Biochemist: The target is DNA-directed RNA polymerase subunit Rpo6 from a Nitrososphaeria archaeon: MSEDPYRTRPLTRYEKARIIAGRALQLALGAFPLVPVKPDDTPIEIAKREFEAGVLPIIIRRRRPDGSYVDIPLKDLLKPIEEVA

The starting minibinder is: SKKTFKEKLEELVNSIFESLRKRVEFSENKEEKLETLNFFEEILKAILERVDKGEVSHKDLIKIFKVLKQVLKEVMGEDFDEEKFDKEVEKILN

Folding the sequences together gives this model.
């Protein structure tokens, strides 16, 4: 059974930035935080904490060269180091 | 006649992203950077459509451009002129 590299490769920094930025903009516009908020948190700090906690219910879509798509739950790309070991 | 606030914001967004696209033209990872810039510009323009409806306050816009600045600084690195960005935003939101 072979694994699809578009499904298994780690998030790129650009994918991560787009996820965090999109969420931070929602928070800036009044979305409820999914994690505890500190008094001086910026929307980006909250979004990063949400990202690291794995609570964002987001599906990542990646486009293969043939034009087809792969949809991967974000949680599947945020596996802990213990699982890898 | 004077431009509306929304029109000034649209011009700001267009100017910022046009400048950034020119800066990344010869950059490493050009295609990923361009995809990311297109993503942000699309979201910002959608937010600006809500300004006319009264759904986005002046304070909201300040927060939005702070988020944009932080993300662009992180993603674009040396391609991002932070001082130019700050001056352009201050002229419209100050």
């Amino acid at each position: 059974m072979s694994e699809d590299p578009y499904r298994t490769r780690p998030l790129t920094r650009y994918e991560k930035a787009r996820i965090i930025a999109g969420r931070a903009l929602q928070l800036a516009l009044g979305a409820f935080p999914l994690v505890p908020v500190k008094p001086d948190d910026t929307p980006i700090e909250i979004a990063k904490r949400e990202f690291e906690a794995g609570v964002l219910p987001i599906i990542i879509r990646r486009r293969r060269p043939d034009g087809s798509y792969v949809d991967i739950p974000l949680k599947d790309l945020l596996k802990p180091i213990e699982e890898v070991a | 006649s004077k431009k509306t606030f929304k029109e000034k914001l649209e011009e700001l967004v267009n100017s910022i992203f046009e400048s950034l696209r020119k800066r990344v033209e010869f950059s490493e990872n050009k295609e990923e950077k361009l995809e990311t810039l297109n993503f942000f510009e699309e979201i910002l323009k959608a937010i600006l459509e809500r300004v006319d409806k009264g759904e986005v306050s002046h304070k909201d816009l300040i927060k939005i451009f702070k988020v944009l600045k932080q993300v662009l600084k992180e993603v674009m690195g040396e391609d991002f002129d932070e001082e130019k960005f700050d001056k352009e935003v201050e002229k419209i939101l100050n």

Structural biologist: None of these binders has been made or tested, so structures and outcomes alike are predictions.

Biochemist: How would you describe the impact of K63W on binding in the first trial?

Structural biologist: Negative, by the prediction. K63, in the binder's third helix, only grazes the target's A28, whereas tryptophan lies against its T42 and P43. Meanwhile, the binder's V67 loses the target's P43, and its E74 loses a salt bridge to the target's K48. The bulky ring may gain its contacts at its neighbors' expense.

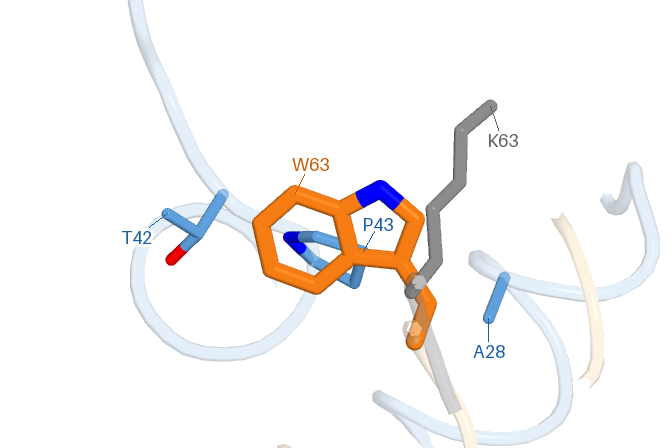
K63W beside the target's A28, T42 and P43, with the old side chain gray, the new one orange and target residues blue. Throughout, dashed lines are the polar contacts of just the one model drawn; the text counts only contacts that most of the models share.

Biochemist: How's binding affected by V67I?

Structural biologist: Positively, in the model. This third-helix valine touches the target's A24, L25, P43 and I44. Isoleucine keeps them all and reaches A21 too. Its extra carbon probably fills this hydrophobic patch better, even though the binder's E74 loses its salt bridge. This design becomes the parent.

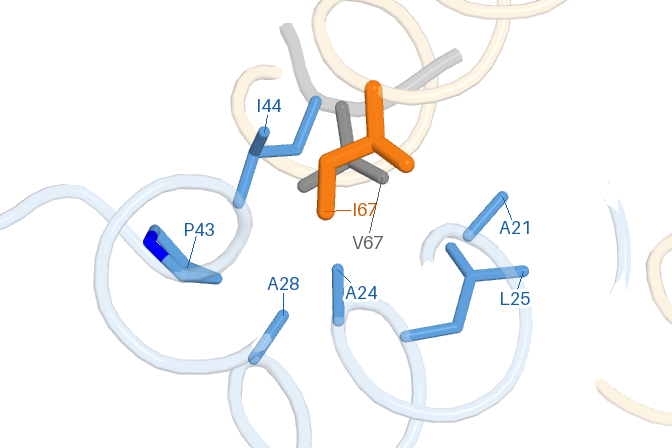
V67I among the target's A21, A24, L25, P43 and I44.

Biochemist: Is the I64Y variant predicted to bind more strongly?

Structural biologist: No, it appears to bind much more weakly. I64, a turn from I67, rests on the target's L25 and L29, but tyrosine keeps only L25. The binder's I47 also comes off L29, and I67 off L25. A large, rigid ring seems to disrupt the packing around these leucines.

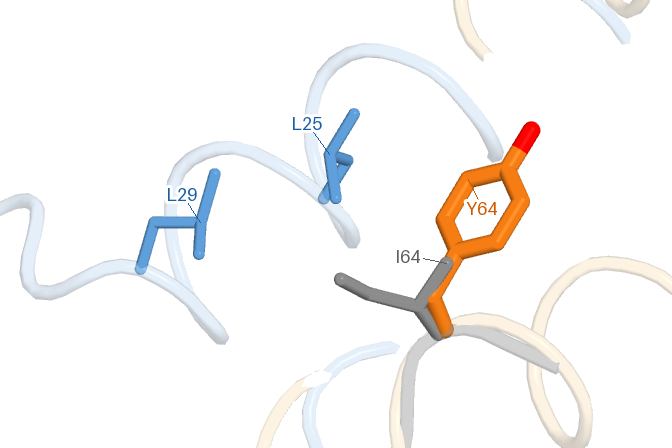
I64Y with the target's L25 and L29.

Biochemist: What impact does R50Q/V71P have?

Structural biologist: A negative one, the prediction says. In the binder's second helix, R50 brushes the target's L29, while glutamine finds no steady partner. Proline at 71 keeps valine's contact with the target's A21 and adds I44, but the binder's E32 loses its salt bridge to the target's R18. Proline may strain the third helix, though either swap could be responsible.

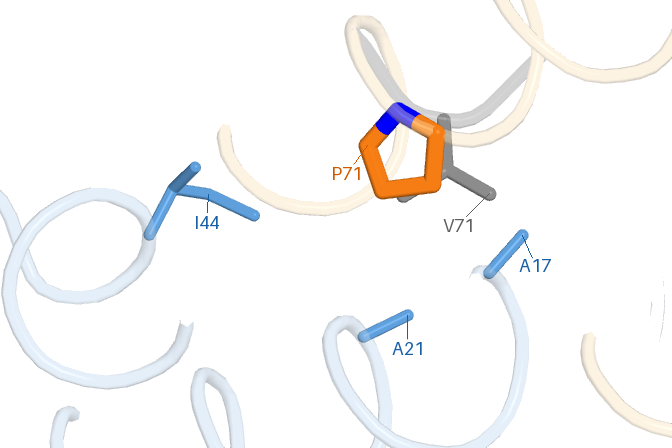
V71P near the target's A17, A21 and I44.

Biochemist: How's binding affected by E32D/F39I?

Structural biologist: Very negatively, in the model. Both sit in the second helix. The shorter aspartate keeps E32's contact with the target's Y14 but not its salt bridge to R18. F39 lies against that arginine, which isoleucine hardly reaches, and the binder's E35 stops packing there too. A looser hold on R18 is a plausible cause.

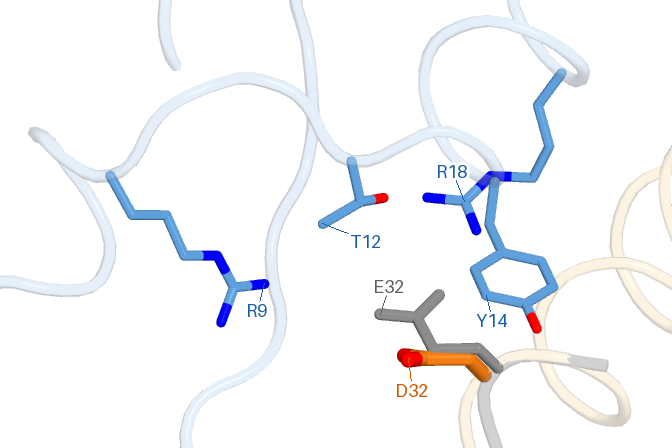
E32D with the target's Y14 and R18.

Biochemist: Is E35D/V75R predicted to bind more strongly?

Structural biologist: No, far more weakly, it appears. In the parent, E35 of the second helix forms a salt bridge with the target's R18, and V75 of the third touches its Y14. The variant has no reliable docked position, so its contacts can't be read. Shortening the acid or bringing positive charge near the target's R13 could each hurt.

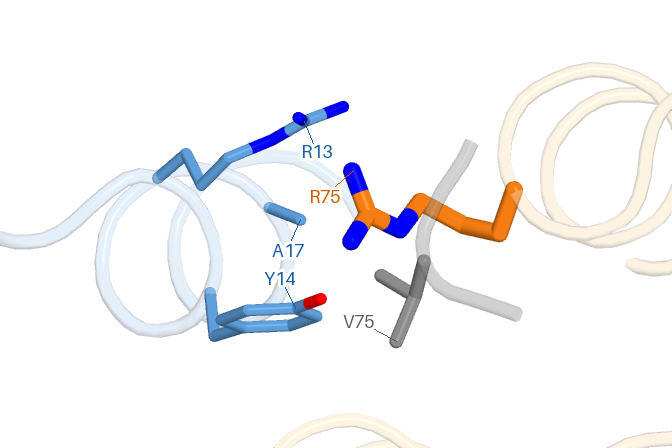
V75R by the target's R13, Y14 and A17.

Biochemist: How would you describe the impact of N29D/F39N?

Structural biologist: Positive, as predicted. In the loop before the second helix, aspartate packs against and hydrogen-bonds to the target's Y14, just as asparagine does. N39 takes over phenylalanine's contact with the target's R18. Elsewhere, the binder's I47 gains the target's L25, and E74 regains its salt bridge. Added negative charge may suit this arginine-rich region, but neither swap can be credited alone. Both go into the parent.

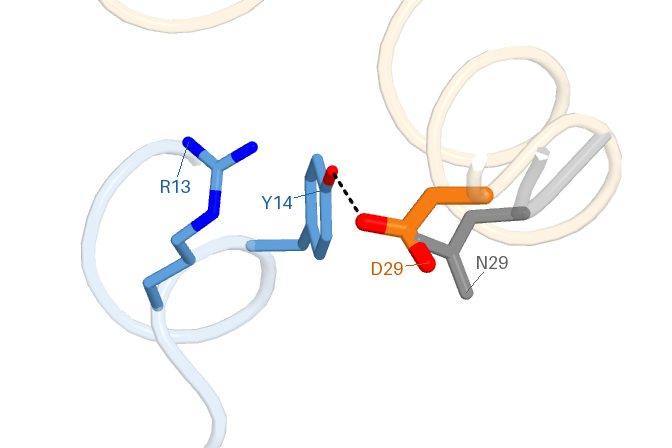
N29D beside the target's R13 and Y14.

Biochemist: How's binding affected by E74D?

Structural biologist: It isn't, really, in the model. This third-helix acid trades its salt bridge with the target's K48 for a backbone hydrogen bond with R13. Either the exchange is even or neither matters much. The parent keeps E74.

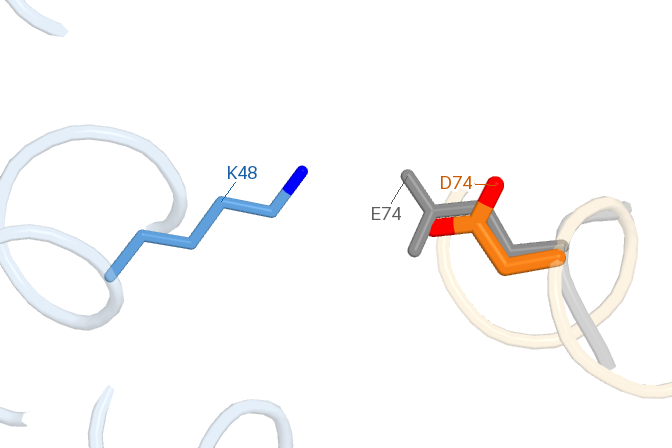
E74D and the target's K48.

Biochemist: Is D29S/E35K predicted to bind more strongly?

Structural biologist: No, it appears to bind much more weakly. Serine preserves the hydrogen bond and packing with the target's Y14. Lysine still lies along the target's R18 but cannot form glutamate's salt bridge. Together they remove two acids and add a base opposite a positive surface, which probably explains the drop.

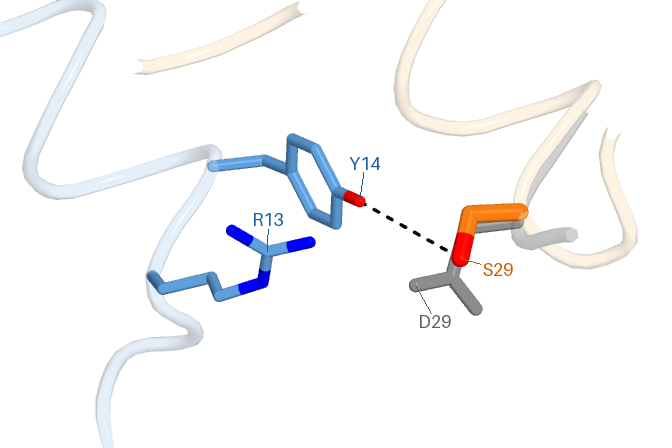
D29S with the target's R13 and Y14.

Biochemist: What impact does R50Q/V75M have?

Structural biologist: A strongly negative one, by the prediction. Position 50 again loses its faint contact, while methionine touches the target's Y14 as valine does. The binder's K33 ends up near the target's like-charged R13, and its E35, I47 and I64 lose packing on R18, L25 and L29, respectively. The damage is widespread and can't be assigned to one swap.

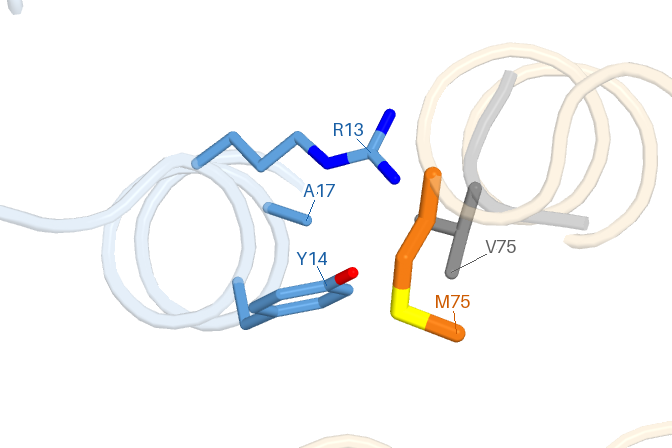
V75M near the target's R13, Y14 and A17.

Biochemist: How's binding affected by E35K/V75I?

Structural biologist: Negatively, in the model. Isoleucine maintains valine's contact with the target's Y14, but lysine replaces the salt bridge to R18 with a positive charge close beside it. Repulsion is the likelier culprit, though the swap isn't isolated.

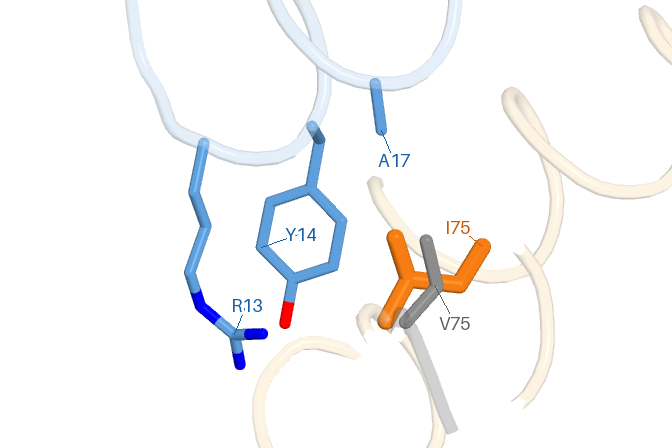
V75I alongside the target's R13, Y14 and A17.

Biochemist: Is D29S/N39L predicted to bind more strongly?

Structural biologist: No, far more weakly, it appears. Serine touches the target's Y14, this time without the hydrogen bond, and leucine replaces asparagine against R18. The binder's E35 loses its packing on R18, I47 its contact with L25, and E74 its salt bridge. Both swaps undo the previous gain's polar chemistry, which may be what this region favors.

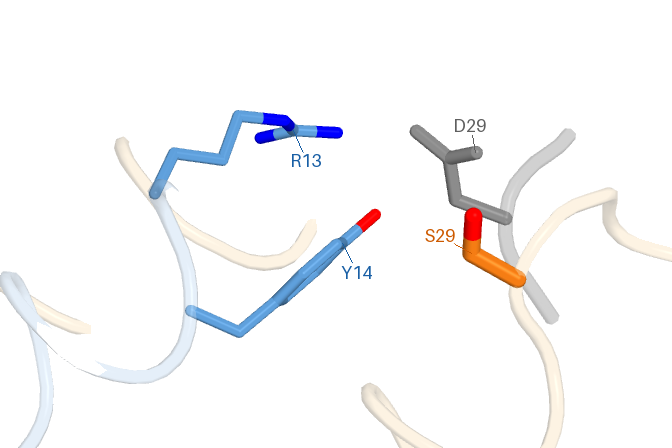
D29S next to the target's R13 and Y14.

Biochemist: How would you describe the impact of I64M?

Structural biologist: Negligible, as predicted, so I64 stays. Like tyrosine, methionine keeps the target's L25 and loses L29, but its neighbors hold their contacts. That suggests tyrosine's problem is its shape more than the missing L29 contact.

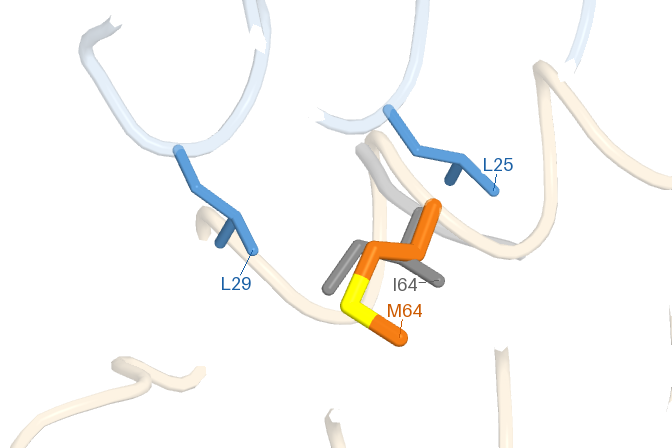
I64M against the target's L25 and L29.

Biochemist: How's binding affected by I43M/D60Q?

Structural biologist: Positively, in the model. The binder's I43, in the second helix, scarcely reaches the target's G22 and L25, while methionine settles against both. Glycine has no side chain, leaving room that a longer residue can fill. In the third helix, Q60 touches the target's L29 as D60 does, and E74 adds a backbone hydrogen bond with the target's R13. Methionine offers the clearer explanation, but the swaps come together and both join the parent.

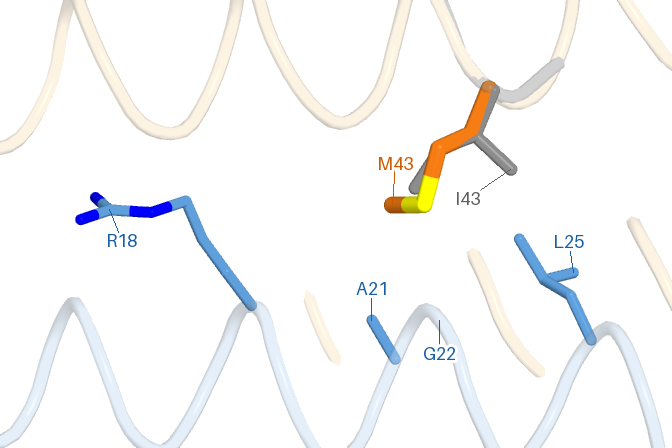
I43M with the target's A21, G22 and L25.

Biochemist: Is D29E predicted to bind more strongly?

Structural biologist: No, it appears comparable. Glutamate keeps both interactions with the target's Y14 and adds a salt bridge to R13, without evident benefit. Either acid seems to serve, and D29 stays.

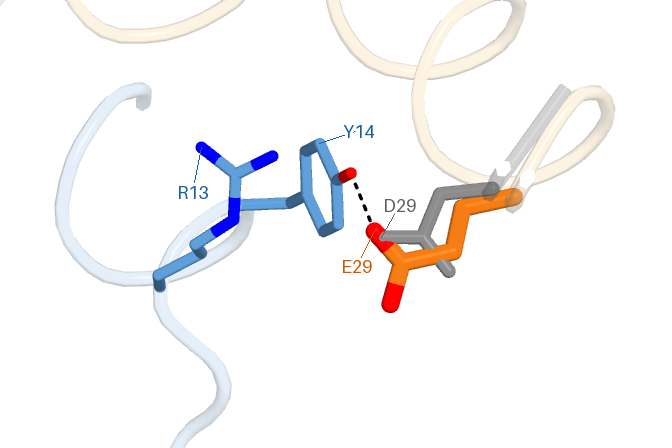
D29E by the target's R13 and Y14.

Biochemist: What impact does E32W/I67E have?

Structural biologist: A strongly negative one, the prediction says. Tryptophan retains glutamate's contact with the target's Y14. E67 hydrogen-bonds to the backbone of the target's I44 but gives up isoleucine's packing on L25 and I44. The binder shifts, with K33 leaving Y14, and E35 and N39 no longer packing on R18. Charge in the hydrophobic patch is probably costly, though tryptophan may contribute.

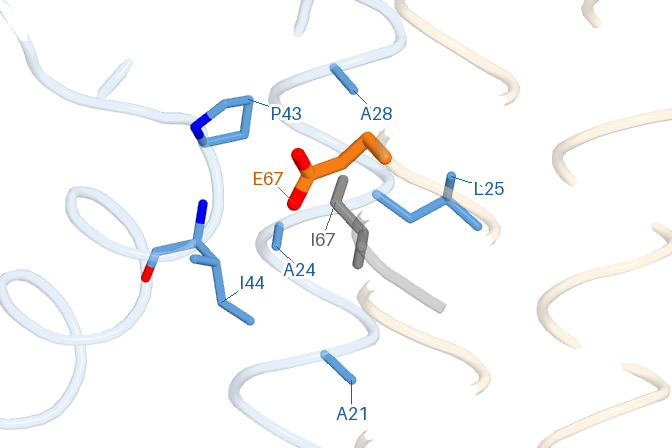
I67E among the target's A24, L25, P43 and I44.

Biochemist: How's binding affected by E74Q?

Structural biologist: Hardly at all, in the model. Glutamine only skims the target's R13 and K48, losing both the hydrogen bond and the salt bridge, so these look dispensable. The parent is unchanged.

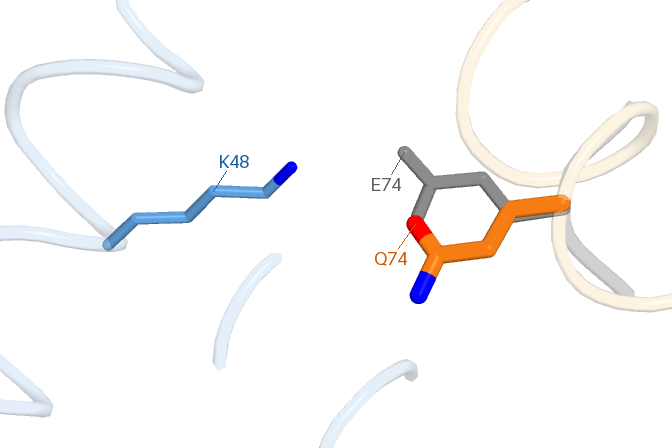
E74Q and the target's K48.

Biochemist: Is F40Y/E74D predicted to bind more strongly?

Structural biologist: No, it appears comparable. F40, in the second helix, covers the target's A17, R18 and A21, and tyrosine keeps the latter two. D74 gives up glutamate's bonds and just brushes the target's R13, while the binder's V75 leaves Y14. These losses seem tolerable, but neither swap is kept.

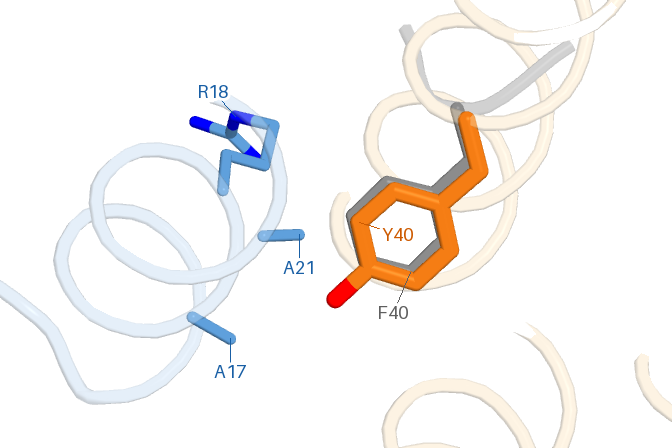
F40Y over the target's A17, R18 and A21.

Biochemist: Which design comes out best overall?

Structural biologist: The one carrying N29D/F39N/I43M/D60Q/V67I, predicted to bind far better than the start, with a confidently modelled interface: SKKTFKEKLEELVNSIFESLRKRVEFSEDKEEKLETLNNFEEMLKAILERVDKGEVSHKQLIKIFKILKQVLKEVMGEDFDEEKFDKEVEKILN

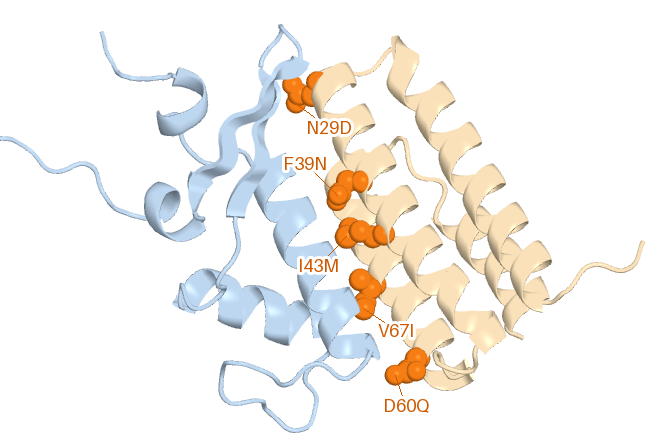
The final complex, with the target pale blue, the binder pale orange and side chains that differ from the start as orange spheres.

Biochemist: What does this target want from a binder?

Structural biologist: The predictions favor snug hydrophobic packing over the target's A21, G22, A24, L25, L29, P43 and I44. On the binder, that means isoleucine at 67, the only gain from a single swap, along with methionine at 43, isoleucine or methionine at 64 and an aromatic at 40, supported by I47 and V71.

Around the target's Y14 and R18, they favor acidic and polar partners: an acid at the binder's 29, glutamates at 32 and 35, the hydrogen-bonding T36 and asparagine at 39. Much of that evidence comes from paired swaps. Position 74 tolerates aspartate or glutamine.

They disfavor bulky rings at 63 and 64. With less certainty, they also argue against charge at 67, proline at 71, lysine at 35, serine at 29 and replacing R50 or V75.